A strand followed closely by a loop poses a mixed chemical problem for a binder: the strand offers regularly spaced backbone hydrogen-bonding groups, while the loop presents an irregular surface of polar and nonpolar atoms. The site considered here combines the two. It belongs to an invasion protein from Hyphomicrobiales, possibly a single domain of it, and the binder is a 92-residue miniprotein. All structures and binding effects described here come from computation rather than measurement.

Target sequence: MVALAIGETFAQEHATLPGRASSLQESYADWIVSCVQRKNRHCLLMQQQTQQNGQRLLAIEIAAGGDGKTATGTLVLPFGLALDAGVSLQVDEKSSEAPVRFSTCLPAGCVVPLSFDGAALAELRTGAVLKMMAKTANTNEPISLSASLKGFSAAFDRVTALMK

Starting binder sequence: SVIRKFHFTLDDLREAIRAIRAAIARENGEEPEDDSPEGRLSDADIDFVFQVARRAARRDPEDFTLRGALEYILALAERALNAGEPLDLTIR

The predicted pose of the binder on its target:
Amino acid sequence: MVALAIGETFAQEHATLPGRASSLQESYADWIVSCVQRKNRHCLLMQQQTQQNGQRLLAIEIAAGGDGKTATGTLVLPFGLALDAGVSLQVDEKSSEAPVRFSTCLPAGCVVPLSFDGAALAELRTGAVLKMMAKTANTNEPISLSASLKGFSAAFDRVTALMK
Amino acid sequence: SVIRKFHFTLDDLREAIRAIRAAIARENGEEPEDDSPEGRLSDADIDFVFQVARRAARRDPEDFTLRGALEYILALAERALNAGEPLDLTIR
Repeated sequence: MVALAIGETFAQEHATLPGRASSLQESYADWIVSCVQRKNRHCLLMQQQTQQNGQRLLAIEIAAGGDGKTATGTLVLPFGLALDAGVSLQVDEKSSEAPVRFSTCLPAGCVVPLSFDGAALAELRTGAVLKMMAKTANTNEPISLSASLKGFSAAFDRVTALMK
Repeated sequence: SVIRKFHFTLDDLREAIRAIRAAIARENGEEPEDDSPEGRLSDADIDFVFQVARRAARRDPEDFTLRGALEYILALAERALNAGEPLDLTIR
């Protein structure tokens, strides 16, 4: 019976989206805030890049921690990467973090769970570009993907405000 | 500037219309037909109503009364519900 109580601690009291909408999307430059109101409100800020053929190149979804000072996220990358090499993240020209391991691969791509403490989040909020460095599976060659951080800080503030 | 997009299902429209009608009745000094607590507009709902009215009607914000903004949104919601269509709003 203990496991049943954990999910309810994330529910927002007195929470409806503006105008009682079932969902909301707001664009903040290169980031999109997306909220869905079902029984509970769930908000994310996200960025997705697609190739010319319509196939997704990458997707990033970020949720604010309960205190608004940390964040968790999910990165989805294309197939064909060396999973054992992980993915290193770097904001602008600052020190890169240790590689993060892939969790699993799904039909939409290979999933990397992300966690940002206060310092890492502060770097995201003040930075311009997030680099994601991995290696190809077949040749073990370095490959780099990047995501703009333009609008990240404003989108993060908005998600935090919408989750109160 | 920020672009905001809102989606209202038919059920959302029914609940919004109920709440807006109750708010208009209160603005007129009348007893609303449905006075349930679920039907009361929040401060965020009121701010949303003014944002939509200002953008859609292209009128000076100082010219809007609460009742006028509510009546504008009511007409918009009723038109969508009567057409049997969800409502999608974009606010710039």

The target's loop runs from Leu17 to Ala21 and its strand from Ser22 to Tyr28. In the starting design, the binder's first strand pairs with the target strand through the backbones of Ile3, Lys5 and His7, while binder Phe8, Asp45 and Phe48 are among the residues meeting the loop. Each trial is compared with the best design so far, called the reference.

Trial 1 mutates alanine 16 to tryptophan, and the design ranks better. In the binder's first helix, alanine makes no lasting contact with the target. The much larger indole reaches target Gly19 and Arg20, lying against them and hydrogen bonding to the Gly19 backbone. Covering this loop apparently outweighs the loss of binder Asp45's bond to Gly19 and binder Phe48's contact with Pro18. The mutation is carried forward.

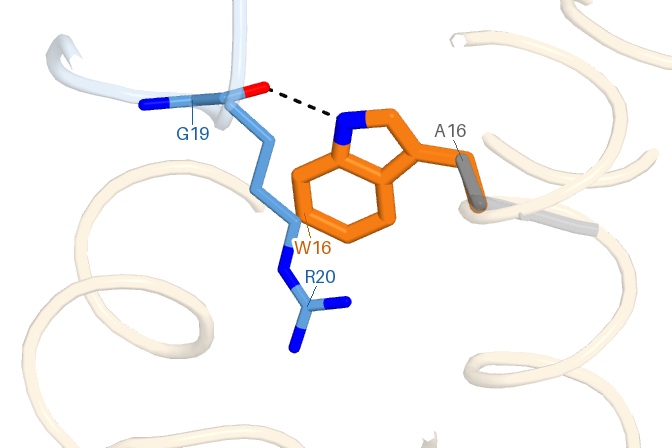
Alanine 16 to tryptophan near target Gly19 and Arg20, with the old binder laid onto the new pose, the old side chain gray, the new one orange and target residues blue. The close-ups each come from a single predicted structure, whose polar contacts are dashed; the text counts only contacts that most of the models share.

In trial 2, phenylalanine 8 to histidine leaves the ranking about the same. On the binder's first strand, phenylalanine rests against target Gly19 and Ala21; histidine keeps Ala21 and hydrogen bonds to the Gly19 backbone. Binder Asp12 and Glu15 gain packing nearby, but Trp16 loses its Gly19 bond and its Arg20 contact. The exchange seems to be even, and the reference stands.

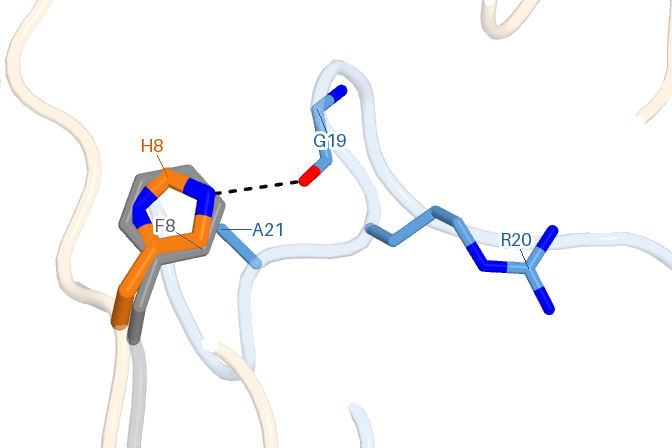
Phenylalanine 8 to histidine, with target Gly19, Arg20 and Ala21.

Trial 3, isoleucine 73 to glycine, gives a large predicted gain. Neither residue has a persistent target contact from this position in the third helix, and the only addition is binder Val2 touching target Glu26. The contacts do not explain so large an effect, which may act through the binder's own fold. This variant becomes the reference.

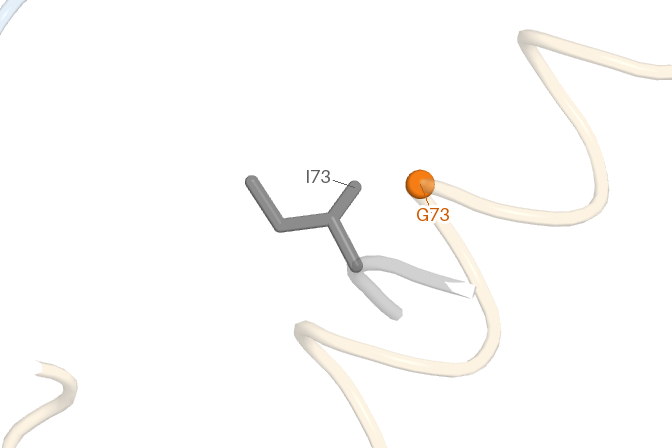
Isoleucine 73 to glycine, with no target residue near enough to be drawn.

Aspartate 12 to asparagine, in trial 4, ranks worse. From the first helix, aspartate hydrogen bonds to both the backbone and the side chain of target Ser22, whereas asparagine keeps only the backbone bond. Binder His7 gains a bond to Ser22, and Phe8 loses contact with Arg20. In these surroundings the neutral amide appears to be a poorer partner for the serine hydroxyl, and aspartate stays.

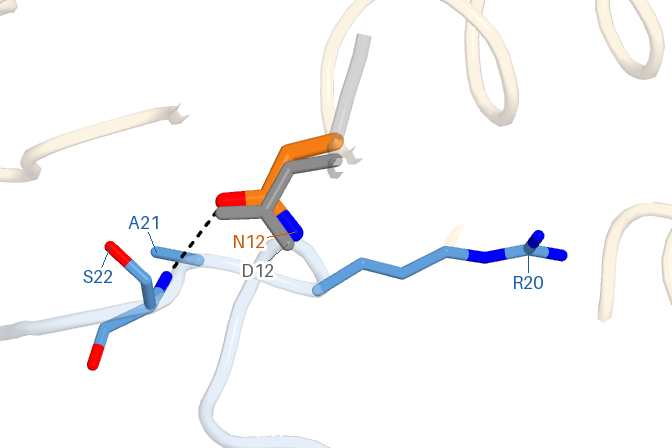
Aspartate 12 to asparagine, with target Arg20, Ala21 and Ser22.

Trial 5 changes arginine 4 to histidine, for a predicted loss. On the binder's first strand, arginine lies against target Glu26 and forms a salt bridge with it, despite the nearby positive charge of target Arg158. Histidine avoids that repulsion and still touches Glu26, but offers a hydrogen bond in place of the ion pair. That trade seems unfavorable in this design, so it is not kept.

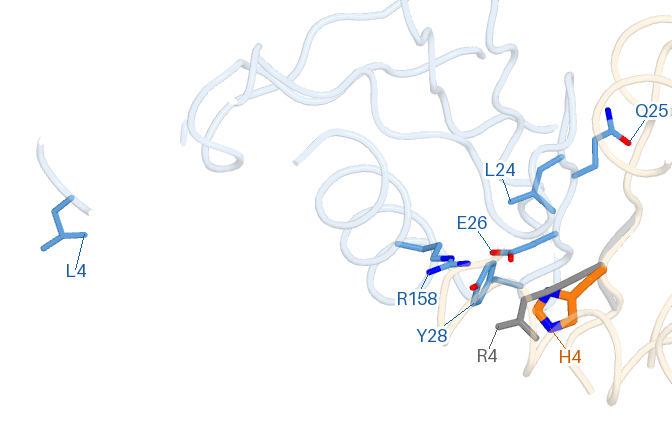
Arginine 4 to histidine, with target residues including Glu26, Tyr28 and Arg158.

With aspartate 12 to glutamate, trial 6 ranks far worse. The complex can no longer be modelled reliably, so no new contacts can be assigned. Since the charge is unchanged, the likely difficulty is the extra methylene, which would move the carboxylate from the position where aspartate engages target Ser22. The reference is unchanged.

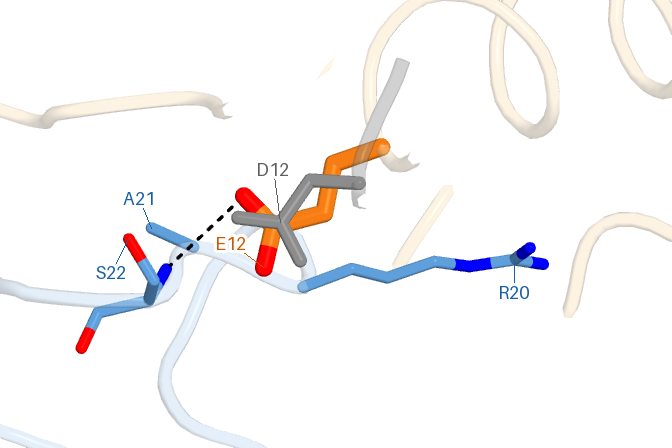
Aspartate 12 to glutamate, with target Arg20, Ala21 and Ser22.

In trial 7, phenylalanine 6 to valine brings a large predicted loss. The ring projects from the binder's first strand across target Pro18, Ala21 and Leu24, while valine reaches only Ala21. Binder Arg4 picks up Pro18 and Leu24 and Glu15 pairs with Arg20, although Phe8 loses Arg20. These adjustments apparently cannot replace a broad nonpolar ring over this hydrophobic patch, and phenylalanine is retained.

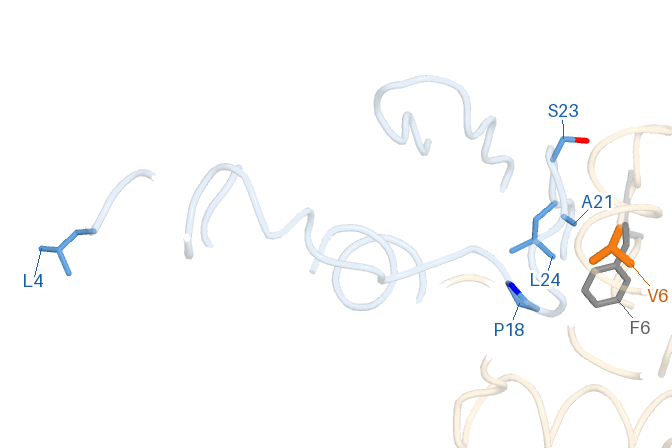
Phenylalanine 6 to valine, with target residues including Pro18, Ala21 and Leu24.

Trial 8 mutates arginine 92 to valine and ranks worse. This C-terminal residue has no regular contact with the target in either form. Elsewhere, binder Asp45 regains its bond to Gly19 and Phe48 its contact with Pro18, while Trp16 loses its Gly19 bond. These shifts offer no clear explanation, and the mutation is dropped.

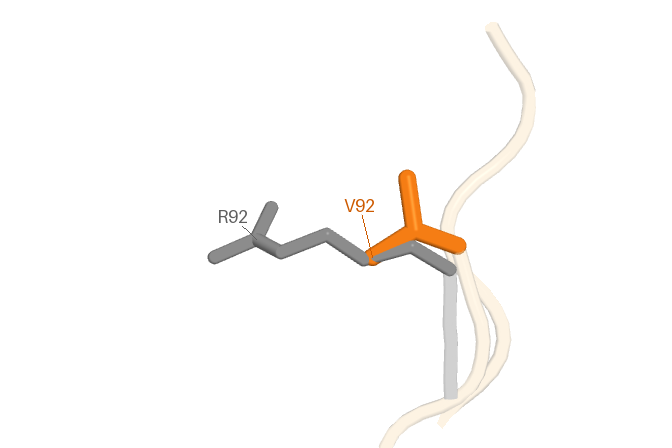
Arginine 92 to valine, with no target residue close enough to appear.

Trial 9 combines phenylalanine 8 to threonine, aspartate 12 to asparagine, arginine 40 to leucine and glutamine 51 to leucine, for a predicted gain. Thr8 keeps the contact with target Ala21 and gives up Arg20. Asn12 now lies against Arg20, bonds to its backbone and also bonds to Ser22. Leu40, in a binder loop, preserves a backbone bond to Arg20, and position 51 in the second helix stays out of contact. Binder Thr9 gains bonds to Ser22 and Arg4 to Tyr28, while the Val2–Glu26 and Phe6–Pro18 contacts and the Trp16–Gly19 bond disappear.

Asparagine alone ranked worse, so its value seems to depend on its neighbors; perhaps the smaller Thr8 lets the polar groups settle closer to the target. No single mutation can be credited, and all four enter the reference.

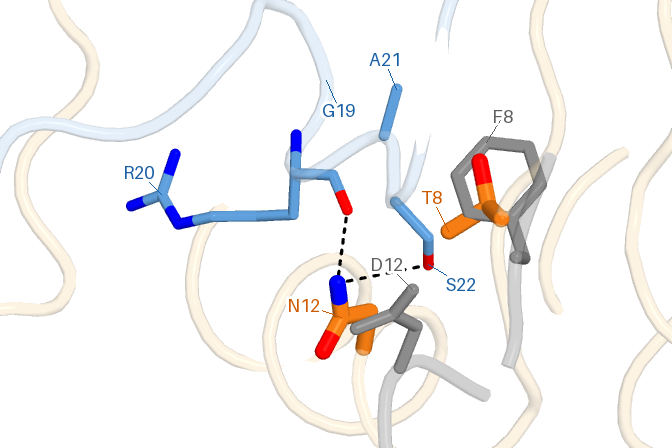
Aspartate 12 to asparagine and phenylalanine 8 to threonine, with target Gly19, Arg20, Ala21 and Ser22.

Phenylalanine 6 to aspartate, threonine 8 to aspartate, glutamate 38 to alanine and phenylalanine 48 to histidine make up trial 10, which ranks far worse. Its binding geometry is too uncertain to read. In the reference, Phe6 and Thr8 cover target Ala21, Phe6 also meets Leu24, Phe48 covers Pro18 and Gly19, and Glu38 bonds to Arg20 through its backbone. Placing charged or polar groups on the nonpolar surfaces is a plausible cause, and the set is discarded.

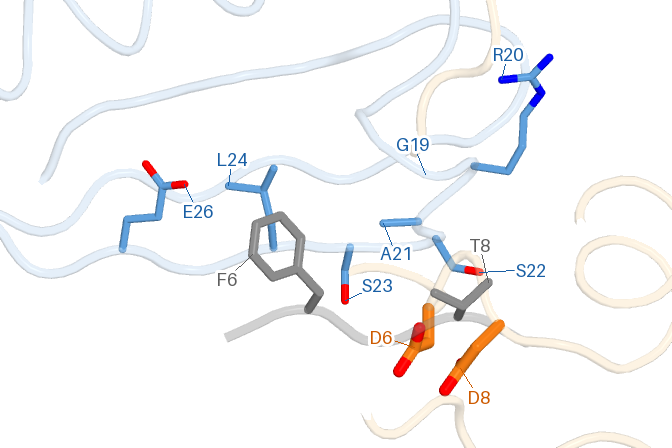
Phenylalanine 6 to aspartate and threonine 8 to aspartate, laid onto the earlier pose beside target Gly19 through Leu24 and Glu26.

In trial 11, arginine 4 to serine, lysine 5 to tyrosine, asparagine 12 to phenylalanine and leucine 40 to isoleucine produce a large predicted loss. No dependable arrangement of the complex emerges. Serine is probably too short to reproduce Arg4's bonds to target Glu26 and Tyr28, and phenylalanine cannot make Asn12's side-chain hydrogen bonds. Positions 5 and 40 had bonded through their backbones, so their part is less clear. None is kept.

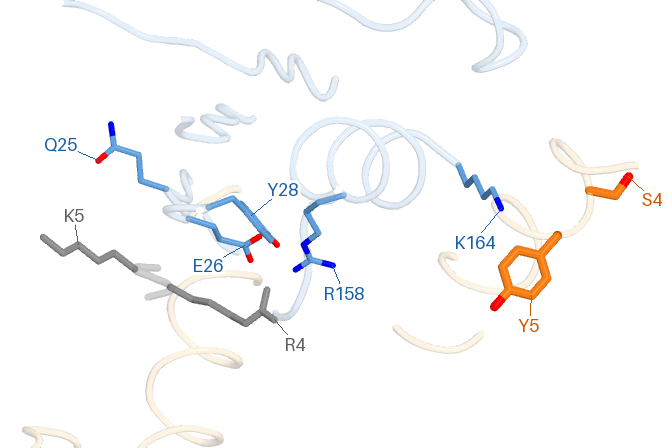
Arginine 4 to serine and lysine 5 to tyrosine, laid onto the earlier pose near target residues including Gln25, Glu26 and Tyr28.

Trial 12 introduces arginine 4 to asparagine, threonine 9 to histidine, asparagine 12 to methionine and aspartate 45 to glutamine, and ranks far worse. The binder's placement is again unresolved. The set removes the charges that paired with target Glu26 and, from binder position 45, with Arg20, and it replaces the small polar residues flanking Ser22. Any of these could be responsible, and the reference stays.

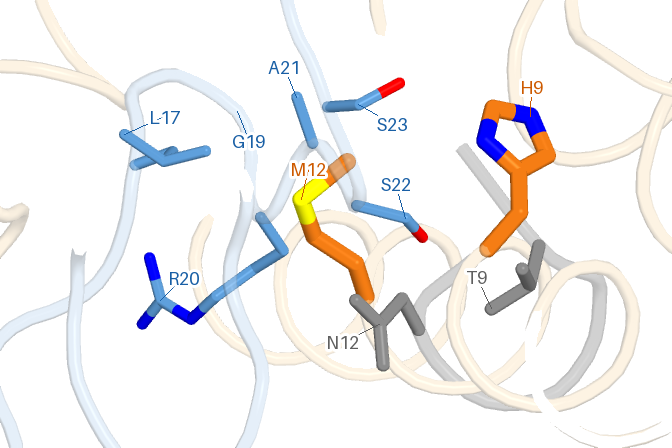
Asparagine 12 to methionine and threonine 9 to histidine, laid onto the earlier pose near target Leu17 and Gly19 through Ser23.

A combination of isoleucine 3 to threonine, lysine 5 to threonine, proline 37 to glutamate and phenylalanine 48 to valine, trial 13, gives a large predicted loss. Both threonines keep the backbone pairing with target Ser27 and Gln25, and Val48 still meets Pro18 and Gly19. Glu37 only grazes target Ile6, where proline had rested against target Phe10. Binder His7 gains a bond to Ser22, but the Arg4–Tyr28 bond, the Thr8–Ala21 contact and Thr9's backbone bond to Ser22 are lost. Intact strand pairing is apparently insufficient, and the set is rejected.

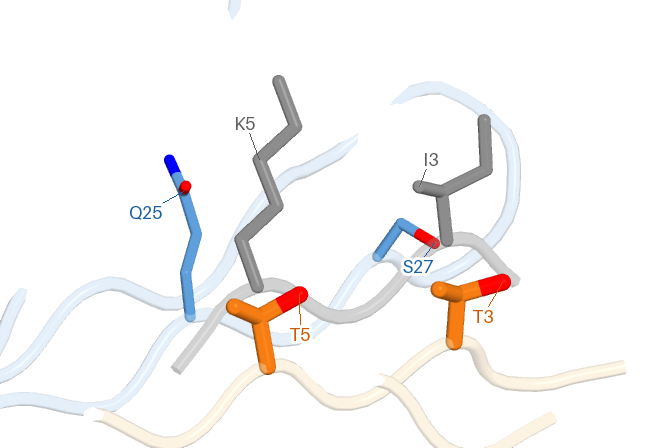
Isoleucine 3 to threonine and lysine 5 to threonine, with target Gln25 and Ser27.

Trial 14 makes the mutations asparagine 12 to aspartate, glutamate 15 to serine, tryptophan 16 to alanine and leucine 40 to arginine; it ranks far worse. The model gives no trustworthy contacts. Glu15 had no stable hold on the target, and the other three mutations restore starting residues. Losing tryptophan's cover of target Gly19 and Arg20 may matter especially with the small Thr8 nearby, though this is not isolated. The reference holds.

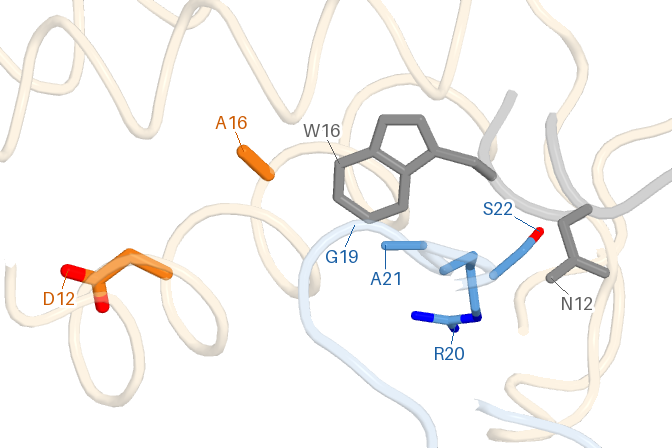
Asparagine 12 to aspartate and tryptophan 16 to alanine, laid onto the earlier pose beside target Gly19 through Ser22.

In trial 15, arginine 4 to histidine makes essentially no difference to the ranking. As in trial 5, histidine touches and hydrogen bonds to target Glu26, giving up the salt bridge and escaping Arg158's like charge; here the Tyr28 bond goes too. The ion pair thus seems dispensable in this background, perhaps because the binder is better held around Ser22. Arginine remains in the reference.

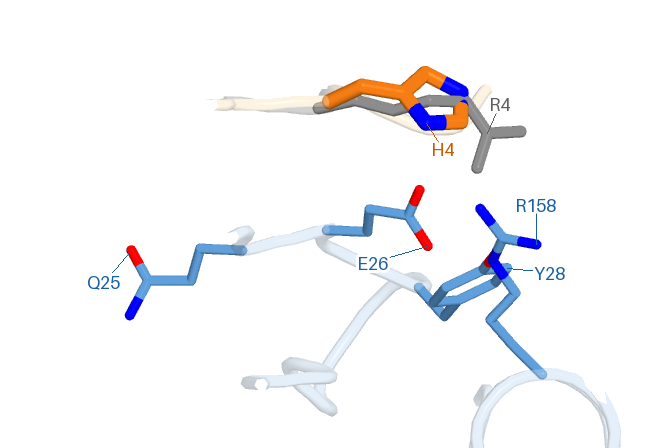
Arginine 4 to histidine, with target Gln25, Glu26, Tyr28 and Arg158.

Tryptophan 16 to glutamine, in trial 16, causes a large predicted loss, and the binder no longer takes a well-defined position. Glutamine can donate a hydrogen bond but lacks the broad face that tryptophan lays over target Gly19 and Arg20. Together with trial 1, this suggests that the ring's surface is what counts. Tryptophan stays.

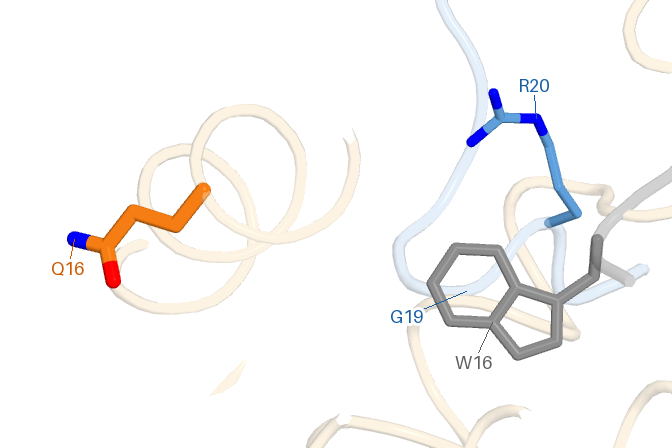
Tryptophan 16 to glutamine, laid onto the earlier pose near target Gly19 and Arg20.

Trial 17 brings together lysine 5 to histidine, phenylalanine 6 to tyrosine, glycine 39 to valine and phenylalanine 48 to leucine, and ranks far worse. His5 preserves the backbone pairing with target Gln25, and loop position 39 only brushes Arg20 in either form. Tyr6 keeps Ala21 and Leu24, adds Pro18 and hydrogen bonds to Glu26 and Arg158. Leu48 retains Pro18 but loses Gly19, and binder Arg4 loses its Tyr28 bond. The contacts do not account well for the size of the drop; valine might strain a loop shaped around glycine. The set is not adopted.

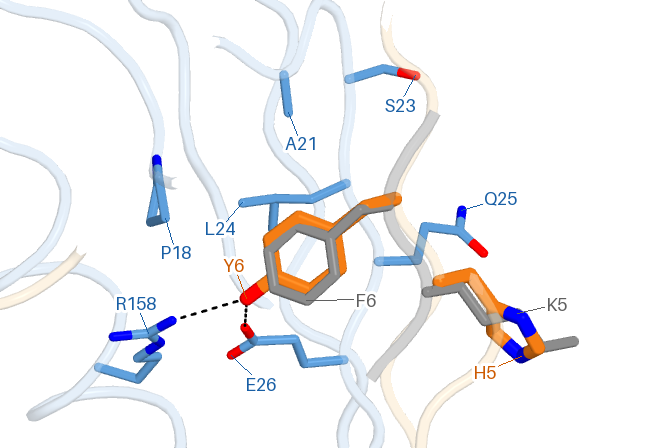
Phenylalanine 6 to tyrosine and lysine 5 to histidine, with target residues including Pro18, Ala21, Leu24, Gln25, Glu26 and Arg158.

The best design overall is that of trial 9, carrying Thr8, Asn12, Trp16, Leu40, Leu51 and Gly73. It ranks far better than the start, and its interface is predicted with confidence.

Final binder sequence: SVIRKFHTTLDNLREWIRAIRAAIARENGEEPEDDSPEGLLSDADIDFVFLVARRAARRDPEDFTLRGALEYGLALAERALNAGEPLDLTIR

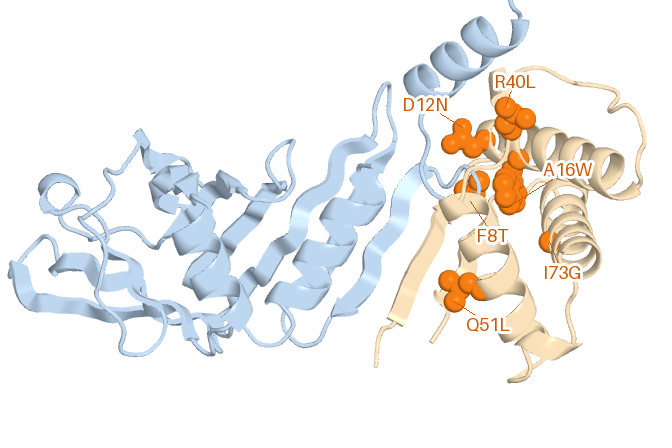
The whole final complex, with the target pale blue, the binder pale orange and side chains that differ from the start as orange spheres.

Against this target, the predictions favor a binder strand that pairs through positions 3, 5 and 7 with target Ser22 to Ser27, supported by large rings over the loop and its neighboring nonpolar patch. The clearest preferences are phenylalanine at binder position 6, over Ala21 and Leu24, and tryptophan at 16, over Gly19 and Arg20. Phe48 over Pro18 and Gly19, and Asp45 paired with Arg20, also belong to the favored interface, although neither was varied alone.

Target Ser22 appears best served by short hydrogen-bonding side chains: Thr9, and at position 12 aspartate beside Phe8 or asparagine in the design containing Thr8. Binder position 4 favors a partner for Glu26, with arginine suiting both backgrounds tested and histidine matching it only in the later one. Gly73 and Arg92 are favored for reasons the contacts leave open. The predictions argue against shrinking the rings at 6 or 16, lengthening the side chain at 12, and replacing several interface residues in ways that strip nonpolar cover or polar partners together.